# Designing a nanobody against DndE

Target, the bacterial DNA sulfur modification protein DndE: MSIETIRLSEKAKGHLIKIKKDTKIETWNVLCRWALMLSLQEESIPPHEEIVTDSNVEMTWKVFGGEFAEIYLAMLKQRVYQDYGTINEDELYYYFKLHLHRGISYLSNKTNKIDSLIKLTR

Starting binder, a nanobody numbered sequentially along its chain: QVQLVETGGGLVQAGGSLRLSCAASGNIFGYNVLGWYRQAPGKQRELVAAIVGGSLIVYADSVQGRFTISRDNAKNAVYLQMNSLTPEDTAVYFCNARTFSPFSPTPEDGYWGQGTQVTVSS

Structure prediction before any mutation:
Amino acid sequence: MSIETIRLSEKAKGHLIKIKKDTKIETWNVLCRWALMLSLQEESIPPHEEIVTDSNVEMTWKVFGGEFAEIYLAMLKQRVYQDYGTINEDELYYYFKLHLHRGISYLSNKTNKIDSLIKLTR
Amino acid sequence: QVQLVETGGGLVQAGGSLRLSCAASGNIFGYNVLGWYRQAPGKQRELVAAIVGGSLIVYADSVQGRFTISRDNAKNAVYLQMNSLTPEDTAVYFCNARTFSPFSPTPEDGYWGQGTQVTVSS
């Protein structure tokens, strides 16, 4: 297992707090799942940046992914392979952070994209 | 309810190809994770390939570039084209249909076929 735990930045936590109020989605893992999916659907490669995960919001990969933990990992690996032609296990969490935080930014900018997210799960 | 039946397994020499088919009875389109898993004797069942949300395709590292998953909505079927087979691909291959929703906190039901044996000789 290449990723054992994940943790949010304080900025991402703040965004998700507002999104939780606006959407009445009460759990961190559900919102993080949507955020990941939004970023994985975006064709552009997320810009490389250092994301400091300095919040108190932390969860295991199993809590993040639930019964689909292996599918979320496979989707991330597939995207990294498509973008870079290889998968370096030491860098996988770095790429996860890029996608997660980009997706959270997408959610915070367009809260009425719920219908679009529902269509992606069909 | 859905019933899944795998066909196309058999004995093949290393380097050879097989095409697995998964025919579904019942409404499979309410299930948006369609996948192939495999289980070798004495090992745990592992993901081989999946189609998520109708269009996102993922592969296990060990089959990347050699296997291709596809679906035919008109025939209510899912396929796995397996090329460049090696003895390590020997396993029972299972078709699986599951519901995937990042919004749902409840466990999702899934259906499995009975499996089809693939044996790759050296």

The site on DndE is mostly helical. One side of it includes Ile71, Ala74, Met75 and Gln78, which face the binder's CDR2 and framework. CDR3 lies toward target Arg33, Trp34 and Met37 and the loop carrying Glu67 and Phe68. All structures and outcomes here are computed, with each verdict resting on a prediction model's interface score rather than an assay. Each design mutates the running best and is compared with it.

## CDR3 and the CDR2 contact patch

Design 1, P105D, is superior by the score and becomes the running best. Neither proline nor aspartate holds a steady contact from this CDR3 position, while packing on target Thr121 passes from binder Asn32 to Phe103. These contacts do not explain the gain.

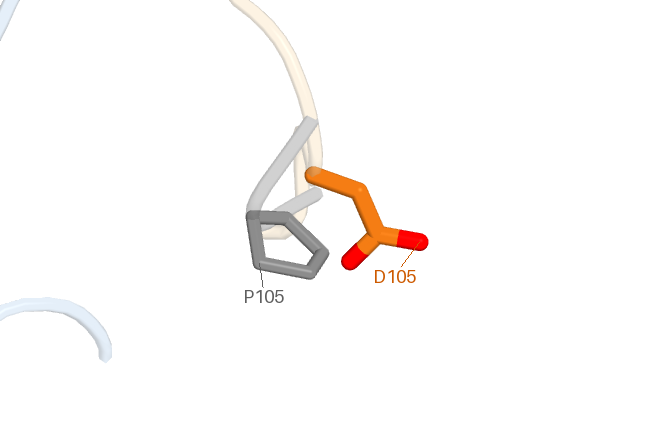
P105D, with no target residue near enough to draw; close-ups show old side chains in gray, new ones in orange and target residues in blue. Each close-up shows one of several predicted models, with close polar atoms joined by dashes; the text goes by what most predictions agree on, which may be fewer bonds.

Design 2, V52W/I57N/V58T, is far inferior and is dropped. The model cannot place it with confidence. Both CDR2 valines previously rested on target Met75, with Val58 also reaching Ala74 and Gln78. Tryptophan's bulk or the added polarity may disrupt this patch, but the mutations cannot be separated.

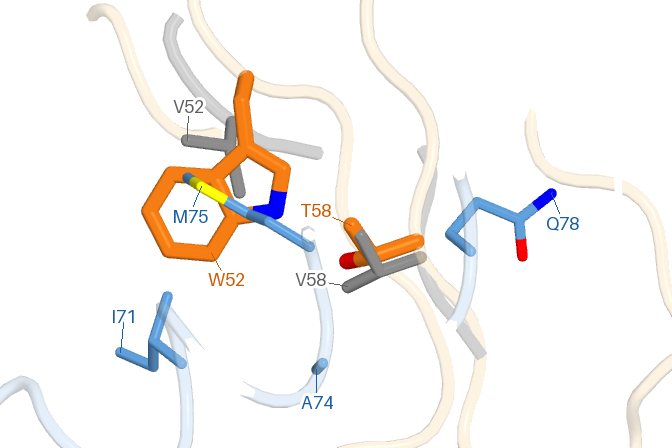
V52W and V58T beside target Ile71, Ala74, Met75 and Gln78.

Design 3, L56P/Y59N/F100N, scores about level, so the running best stands. Binder position 56 loses target Met75, and position 59 loses its backbone hydrogen bond to Gln78. Asn100 keeps target Phe68 but not Met37 or Tyr72. CDR2 seems to compensate: Ile57 now packs on target Met75 and Gln78, and Val58 trades its packing for a backbone bond to Gln78.

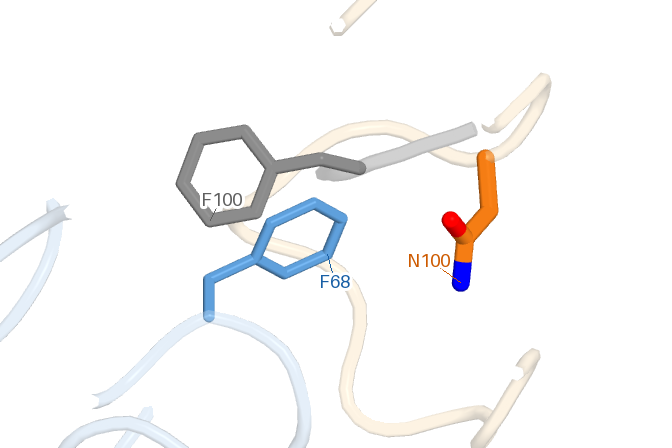
F100N near target Phe68, with the old binder laid onto the new pose.

Design 4, V58W/F100I/F103Y, is far inferior by the score and is discarded. No reliable pose emerges. All three original side chains sat on largely nonpolar target surface: Val58 around Met75, Phe100 on Met37, Phe68 and Tyr72, and Phe103 around Ile25 and Trp34. Shape may matter as much as hydrophobicity here, though no single mutation can be blamed.

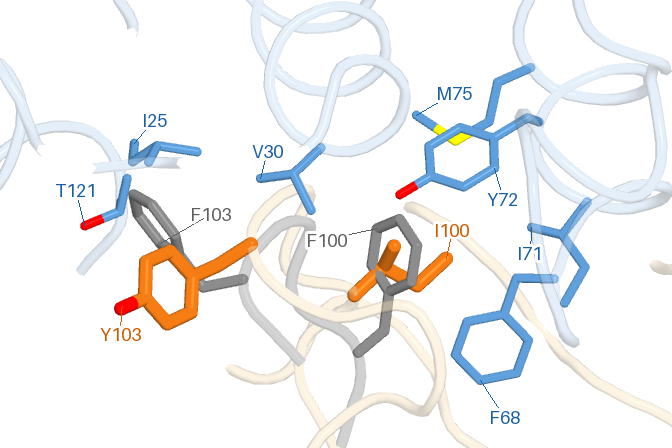
F100I and F103Y among target residues including Ile25, Val30, Phe68 and Tyr72.

## CDR1 and the flanking loops

With design 5, V33I, the score is essentially unchanged, and valine stays. In CDR1, Val33 only grazes target Ile71, whereas the longer isoleucine packs on both Ile71 and Phe68. Binder Asn32 gains a hydrogen bond to the backbone of target Thr121 while Phe103 loses that residue, so the shifts may cancel.

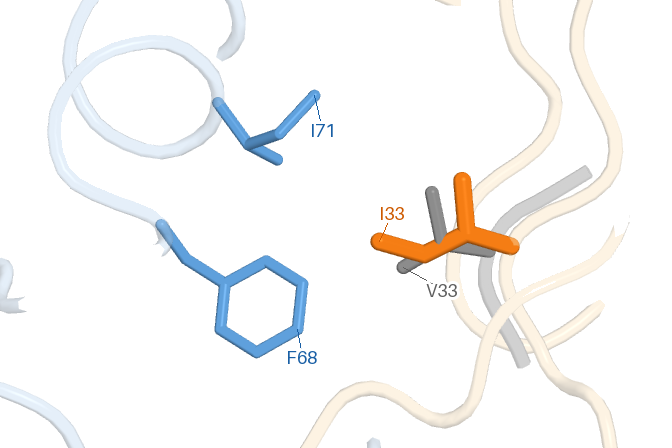
V33I beside target Phe68 and Ile71.

Design 6, N32G, comes out superior and is carried forward. Position 32 only brushes target Thr121 before and after. In CDR3, the Glu108 backbone gains a hydrogen bond to target Glu67, and Pro107 stops packing there. Glycine may let the loops settle differently, an indirect effect at most.

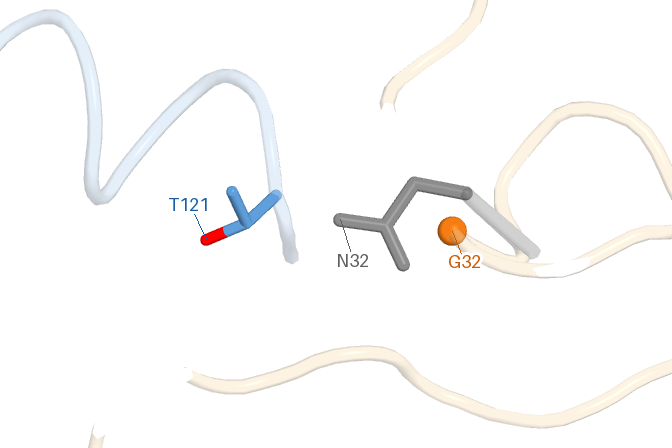
N32G near target Thr121.

Design 7, Y59L, is inferior by the score, so tyrosine remains. The backbone hydrogen bond to target Gln78 survives, but binder Val33 loses target Phe68 and Glu108 loses its bond to Glu67, where Pro107 packs again. The tyrosine ring may help position the binder, though its own contacts do not show how.

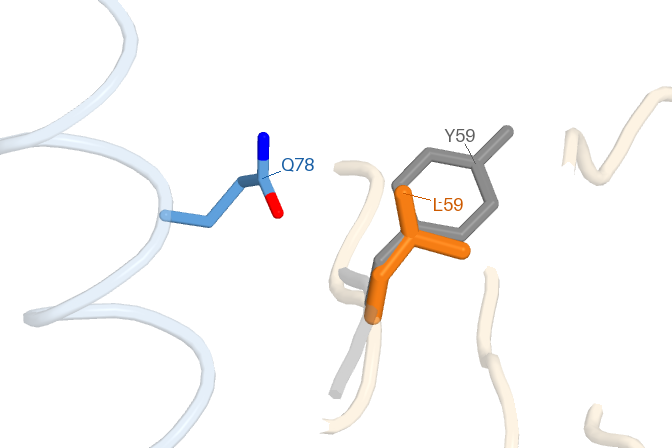
Y59L beside target Gln78.

## CDR3 between target Trp34 and Glu67

Design 8, F100A, proves far inferior and is set aside. Its docking is uncertain. In the running best, Phe100 spans target Met37, Phe68, Tyr72 and Thr121, and a methyl group probably leaves too much of that space empty. Asparagine, tolerated alongside other mutations in design 3, could still reach Phe68.

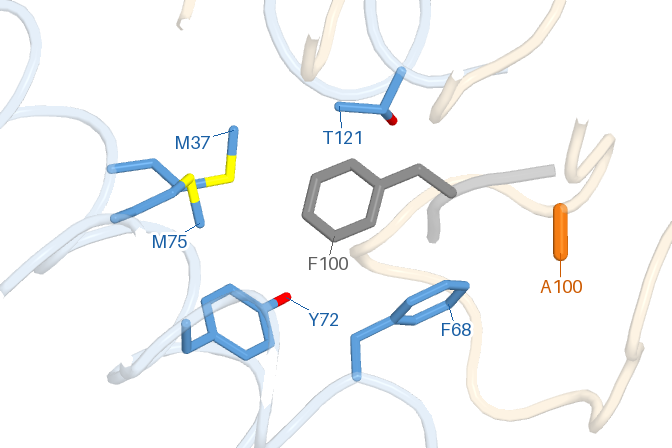
F100A laid onto the earlier pose, with target Met37, Phe68, Tyr72, Met75 and Thr121.

Design 9, V33L/P102L/P107A, is superior by the score and takes over as the running best. Leu33 adds target Ile71 to its Phe68 contact. Leu102 keeps proline's contacts with target Arg33, Trp34 and Thr121 and extends to Met37, Tyr72 and Leu117. Ala107 packs on target Phe68 and makes a backbone hydrogen bond to Glu67, plausibly because removing proline frees an NH.

Target Glu67 also gains a salt bridge from binder Arg98 and a backbone-to-backbone bond from Asp105, while losing its bonds to Ser104 and Glu108. Binder Phe100 gives up target Met37. The credit belongs to the three mutations together.

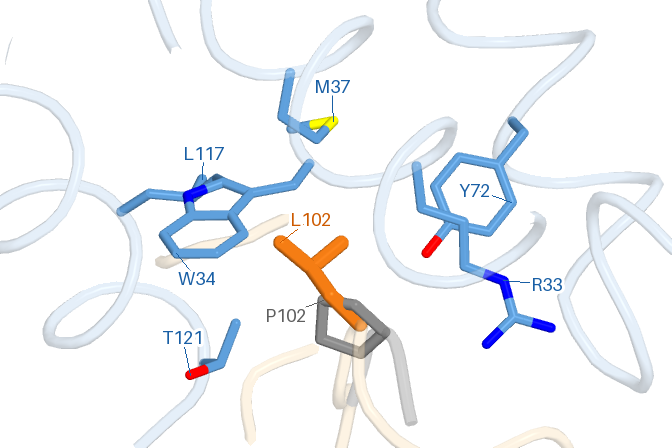
P102L among target Arg33, Trp34, Met37, Tyr72, Leu117 and Thr121.

Design 10, G53K/Y59P/D105E, scores as inferior and is not kept. Lys53 gains a hydrogen bond to the backbone of target Arg122, but Pro59 swaps the Gln78 bond for packing on Ala74. Like Asp105 by this stage, Glu105 bonds to target Asn29 and pairs with Arg33, yet it lacks the backbone bond to Glu67. Binder Arg98 also loses its salt bridge. These losses may outweigh the new contacts.

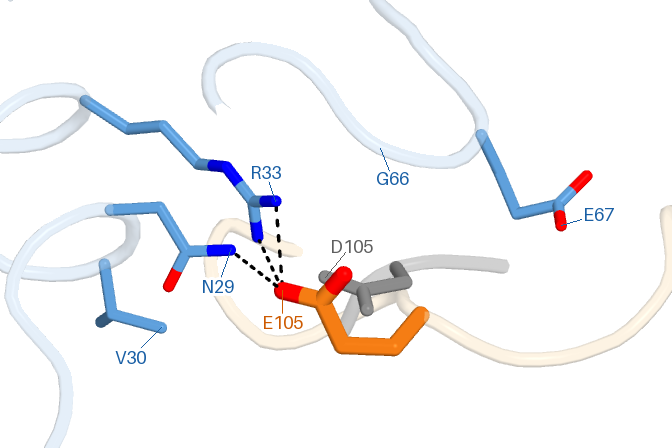
D105E with target Asn29, Val30, Arg33, Gly66 and Glu67.

Design 11, L102Q, is far inferior, and leucine stays. Glutamine keeps the backbone bond to target Arg33 and the packing on Arg33, Trp34 and Met37, but loses Tyr72, Leu117 and Thr121. A polar amide probably suits this mostly hydrophobic pocket poorly.

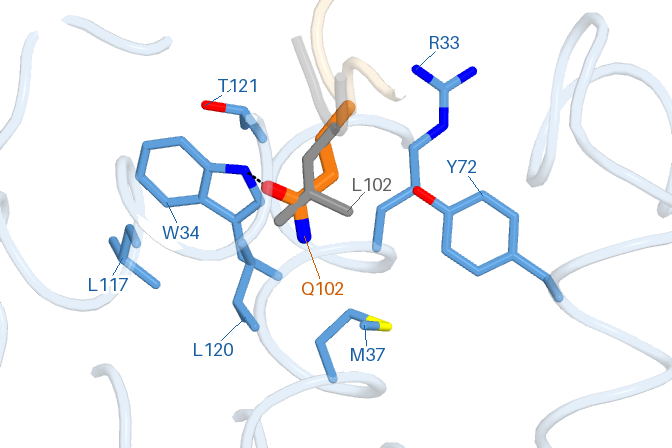
L102Q among target residues including Trp34, Met37, Tyr72 and Leu117.

Design 12, the reversion D105P, is far inferior by the score and is rejected. Proline packs on target Phe68 but forfeits aspartate's hydrogen bond to Asn29, salt bridge with Arg33 and backbone bond with Glu67. Binder Ser104 loses its bond to target Arg33 too. With neither a charge nor a backbone NH, proline seems unable to support this network.

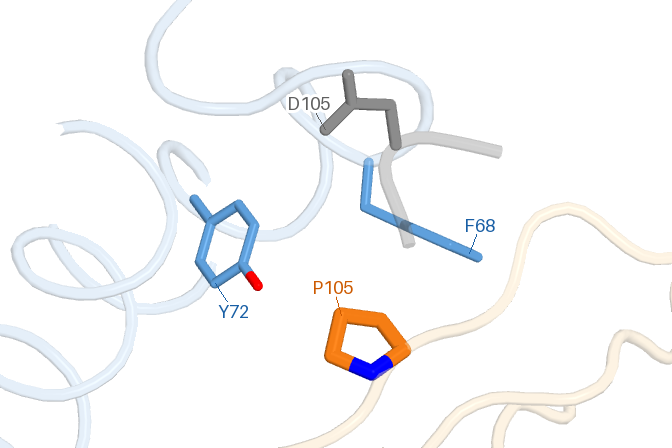
D105P near target Phe68 and Tyr72, with the old binder laid onto the new pose.

Design 13, L33R/S101T/S104D, ends up far inferior and goes no further. The prediction settles on no dependable pose. Leu33 previously lay on target Phe68 and Ile71, Ser101 made only glancing contact, and the Ser104 backbone bonded to target Arg33. Putting a charge on the nonpolar patch is a plausible cause, but it is not tested alone.

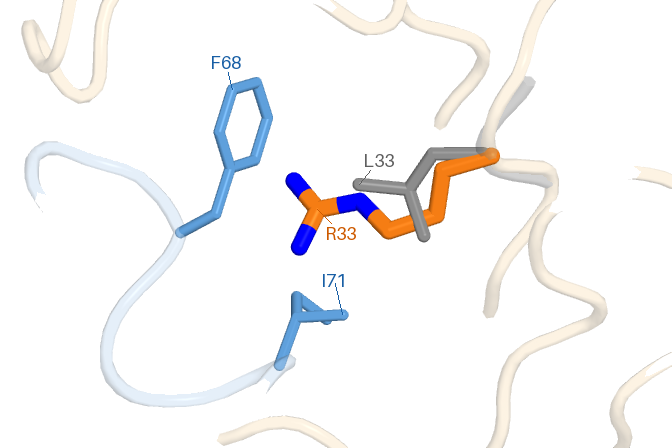
L33R laid onto the earlier pose, beside target Phe68 and Ile71.

For design 14, G53A/L56P/L102R, the score is far inferior, and the running best holds. The binder's placement is unresolved. Gly53 had only skimmed target Leu120, while Leu56 covered Met75. Arginine at 102 would bring a positive charge into leucine's pocket, next to target Arg33. That would fit the glutamine result, although the CDR2 mutations may contribute.

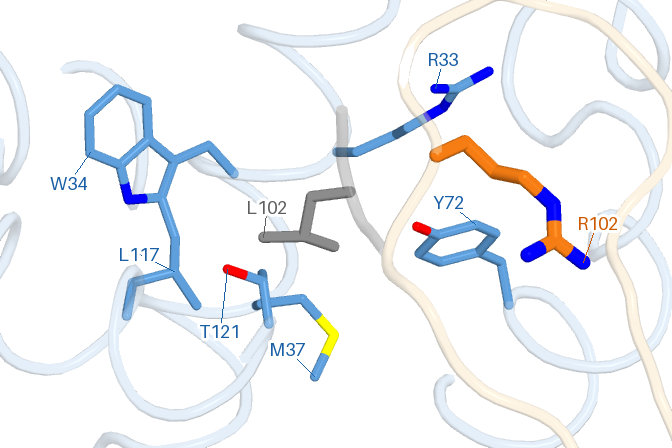
L102R laid onto the earlier pose, among target residues including Arg33, Trp34, Met37 and Tyr72.

## Around the edges of the CDR3 pocket and target Gln78

Design 15, S101N, is inferior, so serine is retained. Neither side chain makes much contact with the target. However, neighboring Leu102 stops packing on target Arg33 and Thr121, and binder Arg98 loses Glu67. The larger residue may nudge CDR3 out of position.

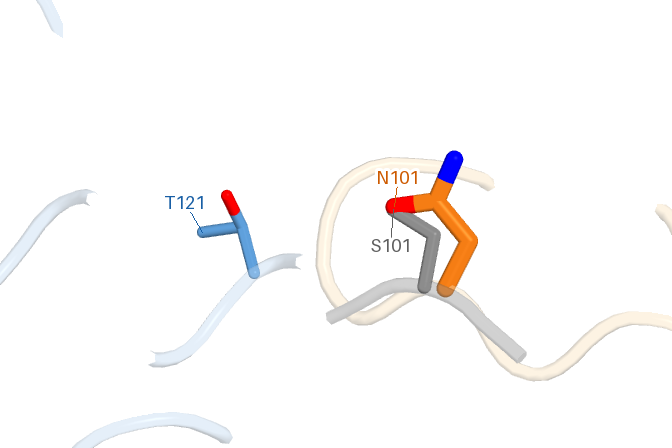
S101N near target Thr121.

Design 16, Y59G, is inferior by the score and is left behind. Position 59 loses its backbone bond to target Gln78, binder Val58 and Gln64 lose their contacts with that residue, and Val52 leaves target Ile71. Glycine may loosen a stretch that tyrosine helps hold in place.

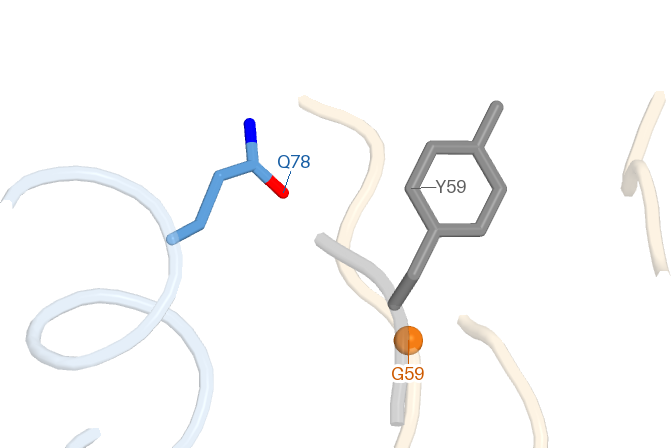
Y59G beside target Gln78.

Design 17, R98N, scores as inferior, leaving arginine in place. The shorter, neutral asparagine has no lasting target contact, so the salt bridge with target Glu67 disappears. Binder Leu102 also slips off target Leu117 and Thr121, suggesting that the bridge helps seat the loop.

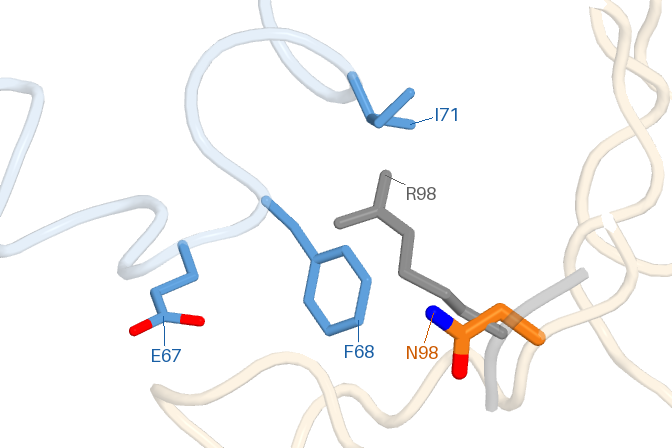
R98N with target Glu67, Phe68 and Ile71.

## What DndE wants from a binder

The overall best is design 9, carrying N32G/V33L/P102L/P105D/P107A. It is far superior to the start by the score, and its interface is predicted with confidence.

Final sequence: QVQLVETGGGLVQAGGSLRLSCAASGNIFGYGLLGWYRQAPGKQRELVAAIVGGSLIVYADSVQGRFTISRDNAKNAVYLQMNSLTPEDTAVYFCNARTFSLFSDTAEDGYWGQGTQVTVSS

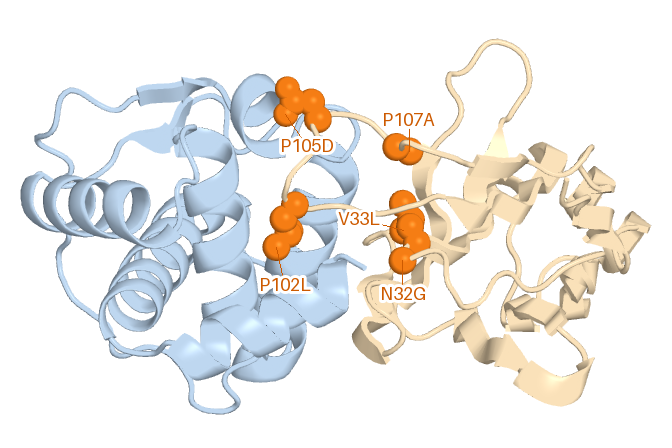
The final complex, with the target in pale blue, the binder in pale orange and side chains that differ from the start as orange spheres.

The predictions favor a hydrophobic CDR3 core: leucine at 102 in the target pocket of Trp34, Met37, Tyr72 and Leu117, and phenylalanine at 100 on Phe68 and Tyr72. Around it they favor complementary charges, with binder Asp105 facing target Arg33 and Asn29, and binder Arg98 facing target Glu67. Glycine at 32 and serine at 101 are preferred to asparagine despite making little contact.

Tyrosine at 59, whose backbone bonds to target Gln78, fares better than leucine or glycine. The best design also keeps Val52, Leu56 and Val58 on target Met75 and uses Leu33, Phe103 and Ala107 for further packing, though those choices are tested only in combination.

The predictions argue against a polar side chain at 102, alanine at 100, proline at 105 and removing the charge at 98. With less certainty, they also disfavor tryptophan at 52 or 58 and arginine at binder position 33.